Editing an antibody against 5-carboxymethyl-2-hydroxymuconate isomerase

The target is 5-carboxymethyl-2-hydroxymuconate isomerase, an enzyme from Gammaproteobacteria. Its sequence, possibly a single domain, is: MPHCIIEYSEGLEASTAPADLINAVFQGALSSGLFTEPDIKTRALCYKHYQTGSKQQEFVHVTLKILSGRTIEQRSDLSEAVLKGLQVIELSDVSLTVEVCNMEKYSYAKAVQ

The binder is an antibody Fv that starts as: VH: QVQLVQSGAEVKKPGSSVKVSCKASGGSVYNFPTSWVRQAPGQGLEWMGWIFPGLSATNYAQKFQGRVIITADESSNTAYMELNSLKSEDTAVYYCAKYPQATSEYDPNPGYFALGIWGQGTMVTVSS VL: DIVLTQTPLSLPVSLGDQASISCRSSQSLLRSNGNTYLHWYLQKPGQSPKLLIYKVSNRASGVPDRFSGSGSGTDFTLKISRVEAEDLGVYFCSQESFLSDVTFGAGTKLELK

This is the structural model for those sequences.
């Protein structure tokens, strides 16, 4: 069950709609082939207060929380797909980063109502 | 599993256009890239471009810029390749191809980023 | 622009021979994520290409273990340990990853002596 969590700097909103970030991450994760479409949960959180080095560069950081059991090759393909999806929206002067975190399969609970 | 079925063979005159269709079943044309690859008789494979409708993105090989238009229709689950200003050297078999899709939450071999699914090919003959 | 050079262009064999096909890239195919997106296809006469090997050394589903791929950086090899009649056809290497340009080698025809 992938939880795709987008953290981005507020200054990015001057040139980019948050919905475009959400779509890019959703489509990147789906196109990786690791997940079925209904299982992907994508969301974004805006940071008003940040510092990125000595200059105030804008950023997007994506954390992909996925169930354990995928290989390092599968996880690195996933981060590549999501990063490439973000690059399609042609963001400028922005740091883009994607990481994949395992969730322990046997302590994860899910219900659909 | 995804299957790709292409439109039938066409005979065209130089200077005309052709539009080849590629209908997907068992998978989405919207949520995955679709590539087009051609092969002239006795020749190798030549990538023409891809479309990814879910990201509103296309990419065309430089050789075909200005002559190729790749589109998709979500409602019919079909991708299209249109090649304009046909010449005799455009005589080829035209293929659509896609990445494989996983069907479970766990798959030890997903995400190839290689064209694992191919249409049957469409012969386009350009002659006077 | 990446160029893939295959050698030989024609490889005459007897059934049961070992065969070796080379693919050389004009620039390194190693990506920053540690993966190399170099693939091999077989096209039998009158058929569509079929994926054999993805990401250098991984066999696609249903591909016999007599096929193996190896290499790194710019130099890649496909080996067939014992050629069978069903292995005859044209072999293509490719470089392709998510949302990249795609490049094919010119092909190597595996044919009977």
């Amino acid at each position: 069950m992938p939880h795709c969590i987008i953290e981005y700097s507020e200054g990015l909103e001057a040139s980019t709609a948050p919905a475009d970030l959400i779509n890019a991450v959703f489509q990147g994760a789906l196109s990786s082939g690791l997940f079925t479409e209904p299982d992907i949960k994508t969301r974004a959180l805006c940071y008003k207060h940040y510092q990125t080095g000595s200059k105030q560069q804008e950023f997007v950081h994506v954390t992909l929380k996925i169930l354990s059991g995928r290989t390092i090759e599968q996880r690195s393909d996933l981060s590549e797909a999501v990063l490439k999806g973000l690059q399609v929206i042609e963001l400028s002067d922005v740091s883009l980063t994607v990481e994949v975190c395992n969730m322990e399969k046997y302590s994860y609970a899910k219900a659909v109502q | 599993q995804v299957q790709l079925v292409q439109s039938g063979a066409e005979v065209k005159k130089p200077g005309s256009s052709v539009k080849v269709s590629c209908k997907a079943s068992g998978g989405s044309v919207y949520n995955f890239p679709t590539s087009w690859v051609r092969q002239a008789p006795g020749q190798g494979l030549e990538w023409m471009g891809w479309i990814f409708p879910g990201l509103s993105a296309t990419n065309y090989a430089q050789k075909f810029q200005g002559r190729v238009i790749i589109t998709a229709d979500e409602s019919s689950n079909t991708a299209y390749m249109e090649l304009n200003s046909l010449k005799s050297e455009d005589t080829a078999v035209y293929y659509c191809a896609k990445y494989p899709q996983a069907t479970s939450e766990y798959d030890p071999n997903p995400g190839y980023f290689a064209l694992g699914i191919w249409g049957q090919g469409t012969m386009v003959t350009v002659s006077s | 622009d990446i160029v893939l050079t295959q050698t030989p262009l024609s490889l005459p064999v007897s059934l049961g021979d070992q065969a070796s096909i080379s693919c050389r890239s004009s620039q390194s195919l190693l990506r920053s994520n540690g993966n190399t997106y170099l693939h091999w296809y077989l096209q039998k006469p009158g058929q569509s290409p079929k994926l054999l090997i993805y990401k250098v050394s991984n066999r696609a589903s249903g591909v016999p273990d007599r096929f193996s791929g190896s290499g790194s950086g710019t130099d890649f090899t496909l080996k067939i340990s014992r050629v069978e009649a069903e292995d005859l056809g044209v072999y293509f290497c490719s470089q392709e990853s998510f949302l990249s340009d795609v490049t094919f080698g010119a092909g190597t025809k595996l044919e009977l002596k």

The site spans two helical stretches of the target, around Gln27 and Asp77, and the loop containing Gly33. Binder residues are marked HC (heavy chain) or LC (light chain), unmarked residues are the target's, and each chain is numbered sequentially. All complexes are modeled, so structures and binding outcomes are predictions rather than measurements. Each candidate is compared with the incumbent, the best design so far.

True or false: LC Asn35→Leu boosts affinity. False; predicted affinity stays level, and the edit is dropped. In CDR-L1, the asparagine hydrogen-bonds to Asp77. Leucine cannot, and rests against Glu73 and Ser76 instead, while LC Asn33 loses its packing on Ser76. The gains and losses appear to cancel.

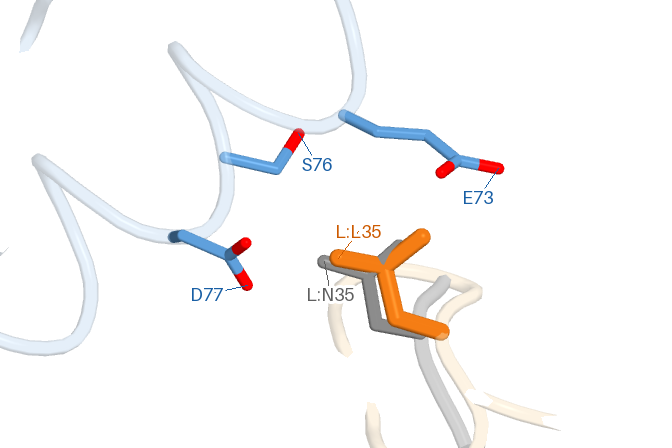
LC Asn35→Leu near Glu73, Ser76 and Asp77, with the old side chain gray, the new one orange and target residues blue. Dashes in these pictures mark polar contacts in a single prediction; some don't hold up in repeat predictions, and the text doesn't count them.

How does HC Ser104→Ala fare against the incumbent? It fares about equally in the prediction and is not kept. Either side chain at this CDR-H3 position only grazes Thr36, so the serine hydroxyl seems to contribute little.

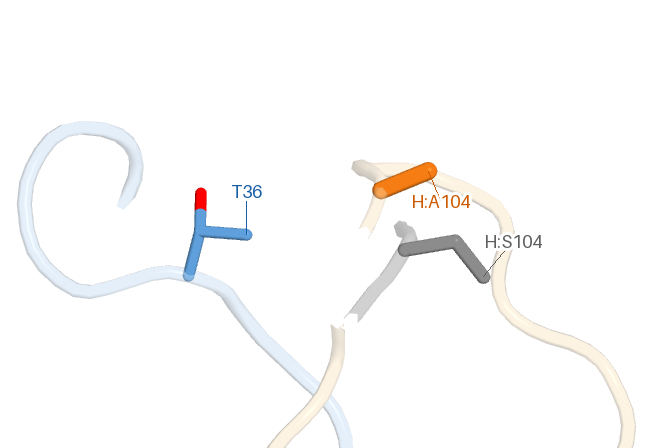
HC Ser104→Ala beside Thr36.

Suppose LC Asn35→His is swapped in. Is that an upgrade? No, it is a predicted downgrade, and asparagine stays. Histidine gives up the Asp77 hydrogen bond, makes one to Ser76, and packs against Glu73 and Ser76. HC Glu105 gains a bond to the Met1 backbone, while LC Asn33 again loses its packing. Leucine suffers the same losses without penalty, so perhaps the rigid ring fits less comfortably.

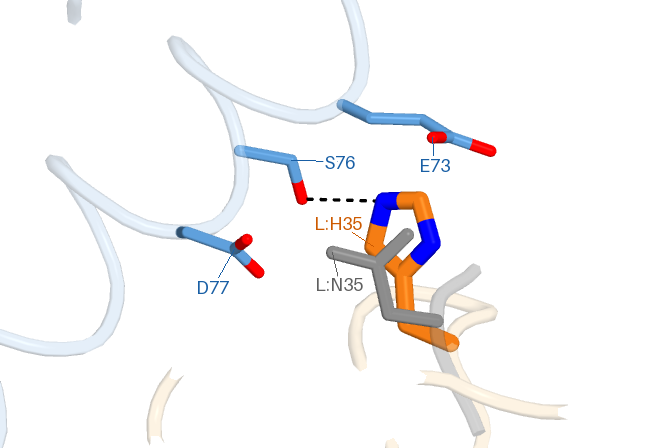
LC Asn35→His near Glu73, Ser76 and Asp77.

With HC Val29→Ile, does the binder hold on any differently? Not really; its modeled hold is the same, and valine remains. Neither residue at this CDR-H1 position touches the target consistently. Elsewhere, LC Lys55 gains packing and a salt bridge with Glu73, to no evident benefit.

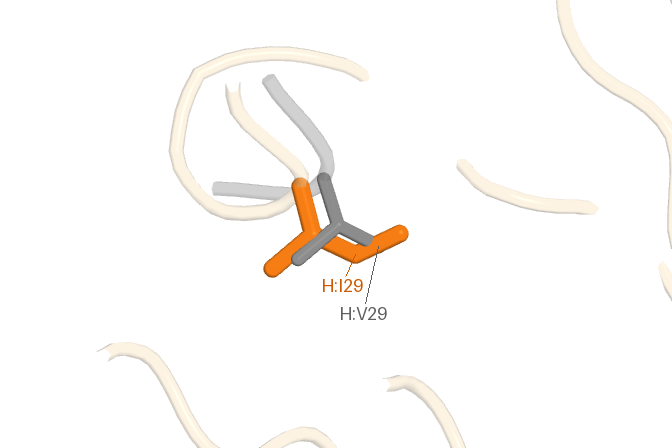
HC Val29→Ile, with no target residue close enough to draw.

Is HC Phe113→Asn any cause for worry? No, it is predicted to leave binding alone, and the incumbent stands. The CDR-H3 ring lies against Asp77 and Ala81. Asparagine instead hydrogen-bonds to the Ser31 backbone, and HC Gly111 gains a backbone bond with Gly33. Polar contacts apparently can replace the aromatic packing.

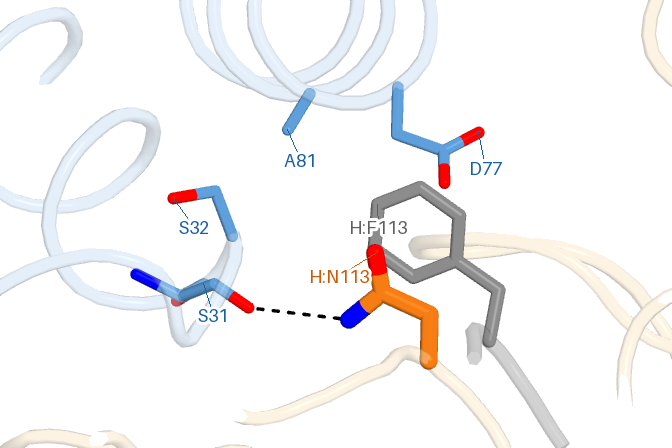
HC Phe113→Asn among Ser31, Ser32, Asp77 and Ala81.

True or false: HC Tyr106→Asp boosts affinity. True, predicted affinity goes up, and this candidate becomes the incumbent. Neither side chain at this CDR-H3 position makes a lasting target contact, and HC Ala102 loses its packing on Leu34, so the contacts do not explain the gain. Attraction between the new negative charge and nearby Arg70 is one possibility.

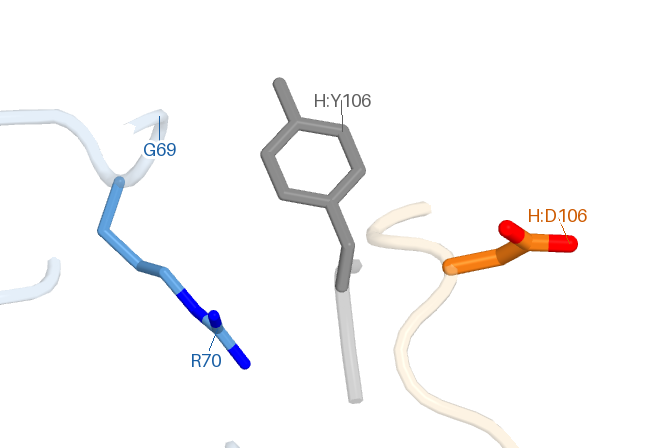
HC Tyr106→Asp near Gly69 and Arg70.

How does HC Pro33→Val compare with this incumbent? It fares better in the prediction and is carried forward alongside HC Asp106. The CDR-H1 proline only brushes Ser31, and valine has no steady contact. HC Phe32 comes away from Leu30 and Ser31, while HC Gln101 now hydrogen-bonds to the Leu30 backbone and packs against Gly33. The benefit is probably indirect, with the change in CDR-H1 letting CDR-H3 settle against the target.

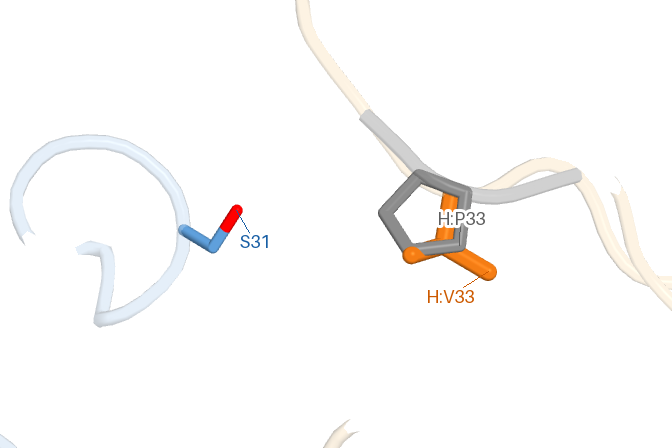
HC Pro33→Val beside Ser31.

Would swapping in HC Tyr30→Asn be an upgrade? No, the prediction is more of a wash, and tyrosine stays. Both residues make only glancing contact with Gln27, which suggests that the ring does little at this edge of CDR-H1.

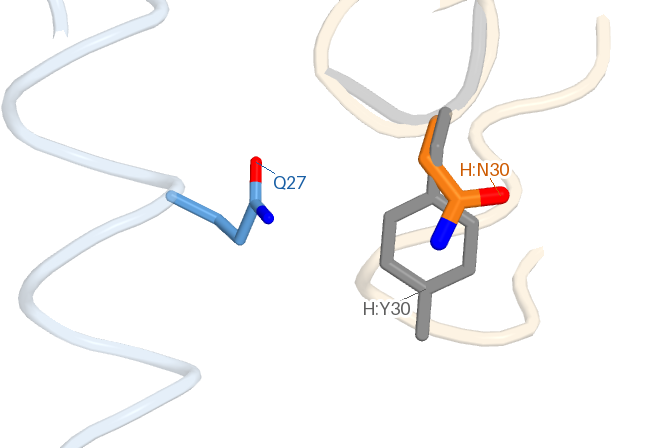
HC Tyr30→Asn beside Gln27.

Does HC Ala102→Val change the binder's hold? Yes, it is predicted to lose hold, so alanine remains. This CDR-H3 alanine forms a backbone-to-backbone hydrogen bond with Gly33 and packs against Phe35. Valine touches Leu34, Phe35 and Thr36 but loses that bond. HC Gln101 also loses its Leu30 and Gly33 contacts, and HC Pro110 its backbone bond to Gln74. The branched side chain probably keeps the two backbones from pairing closely.

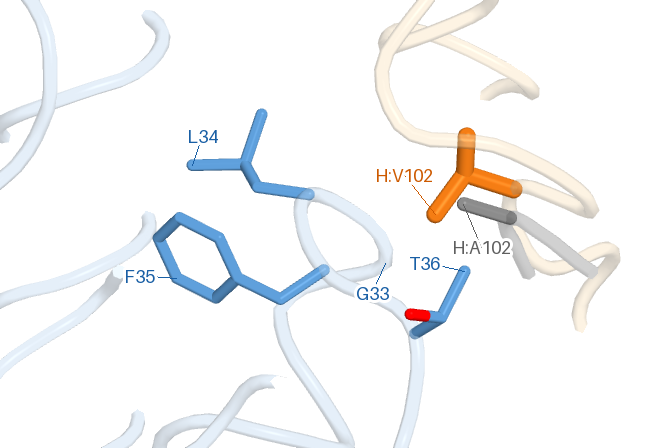
HC Ala102→Val against Gly33, Leu34, Phe35 and Thr36.

Is there reason to worry about LC Leu99→Gln? Yes, binding is predicted to worsen greatly, and the edit is dropped. Both CDR-L3 residues lie against Lys84, but leucine plausibly suits the lysine's hydrocarbon stem better than a polar amide does. In CDR-H3, hydrogen bonds from HC Asn109 to the Gly33 backbone and from HC Pro110 to Gln74 also disappear.

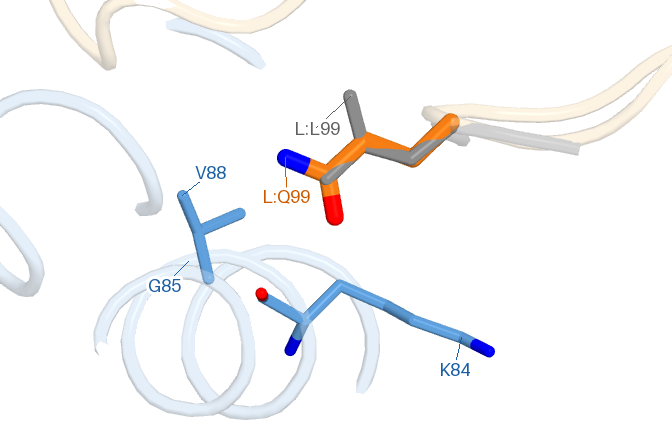
LC Leu99→Gln near Lys84, Gly85 and Val88.

True or false: HC Pro100→Leu boosts affinity. False; predicted affinity falls sharply, and proline stays. Either residue scarcely reaches Gly33. HC Ala102 regains Leu34, while the same HC Asn109 and HC Pro110 bonds are lost. Proline restricts backbone rotation, so its role may be to shape CDR-H3.

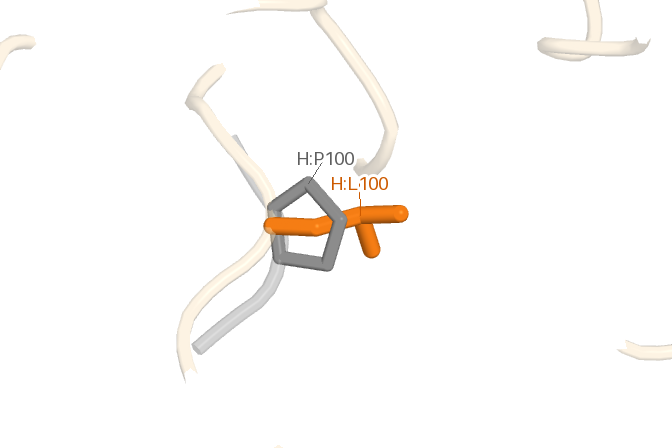
HC Pro100→Leu, with no target residue close enough to draw.

How does HC Leu55→Phe fare against the incumbent? It fares far worse in the prediction and is discarded. The CDR-H2 leucine nestles against Ala24, Gln27 and Val88. Phenylalanine keeps those contacts and adds Gly85, while HC Ala102 gains Leu34 and HC Asn109 loses its Gly33 bond. The ring may be too bulky for this patch between the helices, despite touching more of it.

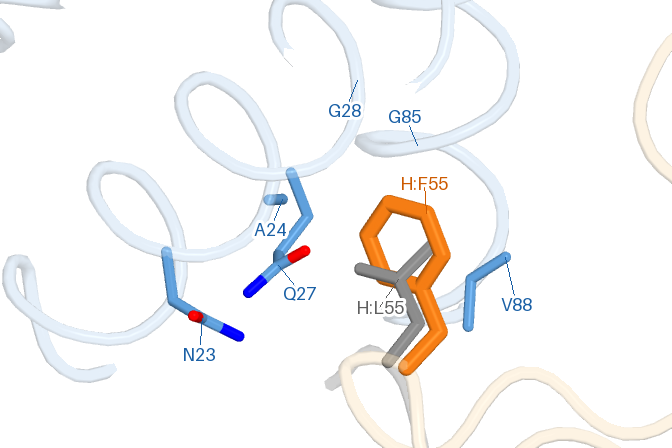
HC Leu55→Phe among Asn23, Ala24, Gln27, Gly28, Gly85 and Val88.

Suppose HC Phe113→Pro is swapped in. Is that an upgrade? Yes, it is a predicted upgrade and gives a new incumbent. Phenylalanine by now lies against Ser32, Asp77 and Ala81, whereas proline only skims Asp77. However, HC Gln101 gains a hydrogen bond to the Phe35 backbone, HC Glu105 gains one to the Met1 backbone, and HC Ala102 packs against Leu34. Asparagine at this position was neutral in an earlier background, so the gain may come from proline setting the loop's shape. The HC Asn109 and HC Pro110 bonds vanish here too, so their loss alone is unlikely to explain the earlier declines.

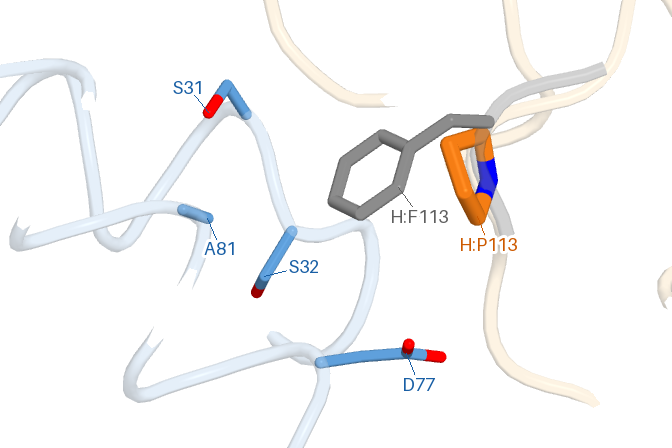
HC Phe113→Pro among Ser31, Ser32, Asp77 and Ala81.

With HC Pro100→Val, does the binder hold on any differently? Yes, its predicted hold is much weaker, and the incumbent stands. Valine, like proline, hardly touches Gly33. LC Asn35 gains a hydrogen bond to Ser76, but HC Asn31 loses its bond to Gln27 and HC Gln101 its bond to Phe35. Leucine and valine both do badly here, supporting a structural role for proline.

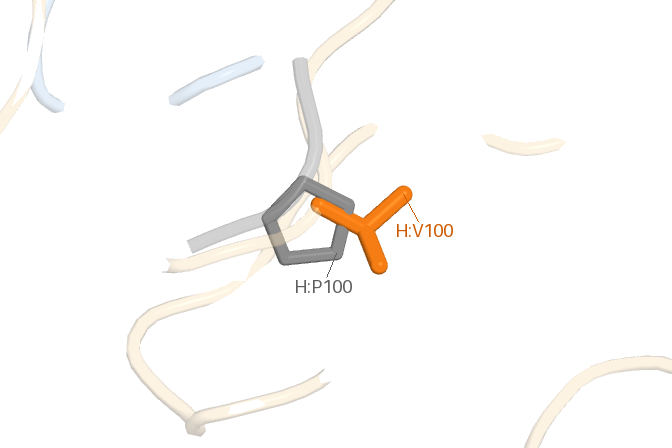
HC Pro100→Val, with no target residue close enough to draw.

The best design combines HC Tyr106→Asp, HC Pro33→Val and HC Phe113→Pro. It is predicted to bind far better than the start, with a confidently modeled interface. Its sequence is: VH: QVQLVQSGAEVKKPGSSVKVSCKASGGSVYNFVTSWVRQAPGQGLEWMGWIFPGLSATNYAQKFQGRVIITADESSNTAYMELNSLKSEDTAVYYCAKYPQATSEDDPNPGYPALGIWGQGTMVTVSS VL: DIVLTQTPLSLPVSLGDQASISCRSSQSLLRSNGNTYLHWYLQKPGQSPKLLIYKVSNRASGVPDRFSGSGSGTDFTLKISRVEAEDLGVYFCSQESFLSDVTFGAGTKLELK

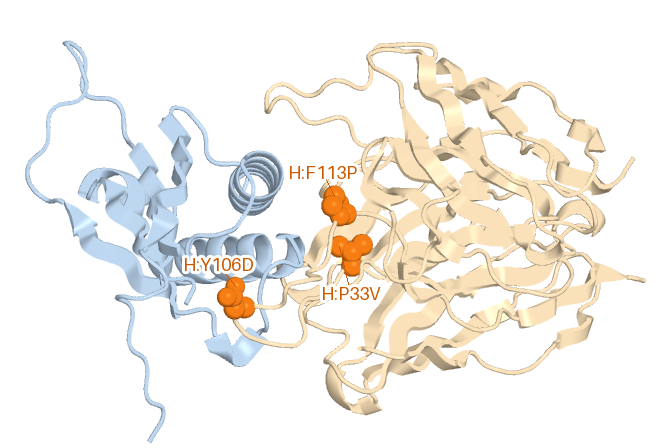
The final complex, with the target pale blue, the binder pale orange and the side chains that differ from the start as orange spheres.

Against this target, the predictions favor a CDR-H3 that fits closely along the backbone from Leu30 to Phe35, using HC Gln101, HC Gly111 and a small HC Ala102. Prolines at HC 100 and HC 113 and valine at HC 33 seem to support that fit indirectly. Acidic side chains suit the target's basic residues: in the final model, HC Asp106 forms salt bridges with Arg70 and Lys105, and HC Glu105 forms one with Lys110.

On the helices, the predictions favor leucine at HC 55, against Ala24 and Val88, and at LC 99, against Lys84. Aromatic packing from HC Phe52 and LC Phe98 persists, as do polar contacts to Asp77 from LC Asn35, LC Tyr37 and LC Lys55, though only LC Asn35 among these is tested. HC 29, HC 30 and HC 104 tolerate the edits tried. The changes to avoid are added bulk at HC 55 or HC 102, glutamine at LC 99, histidine at LC 35, and replacement of HC Pro100.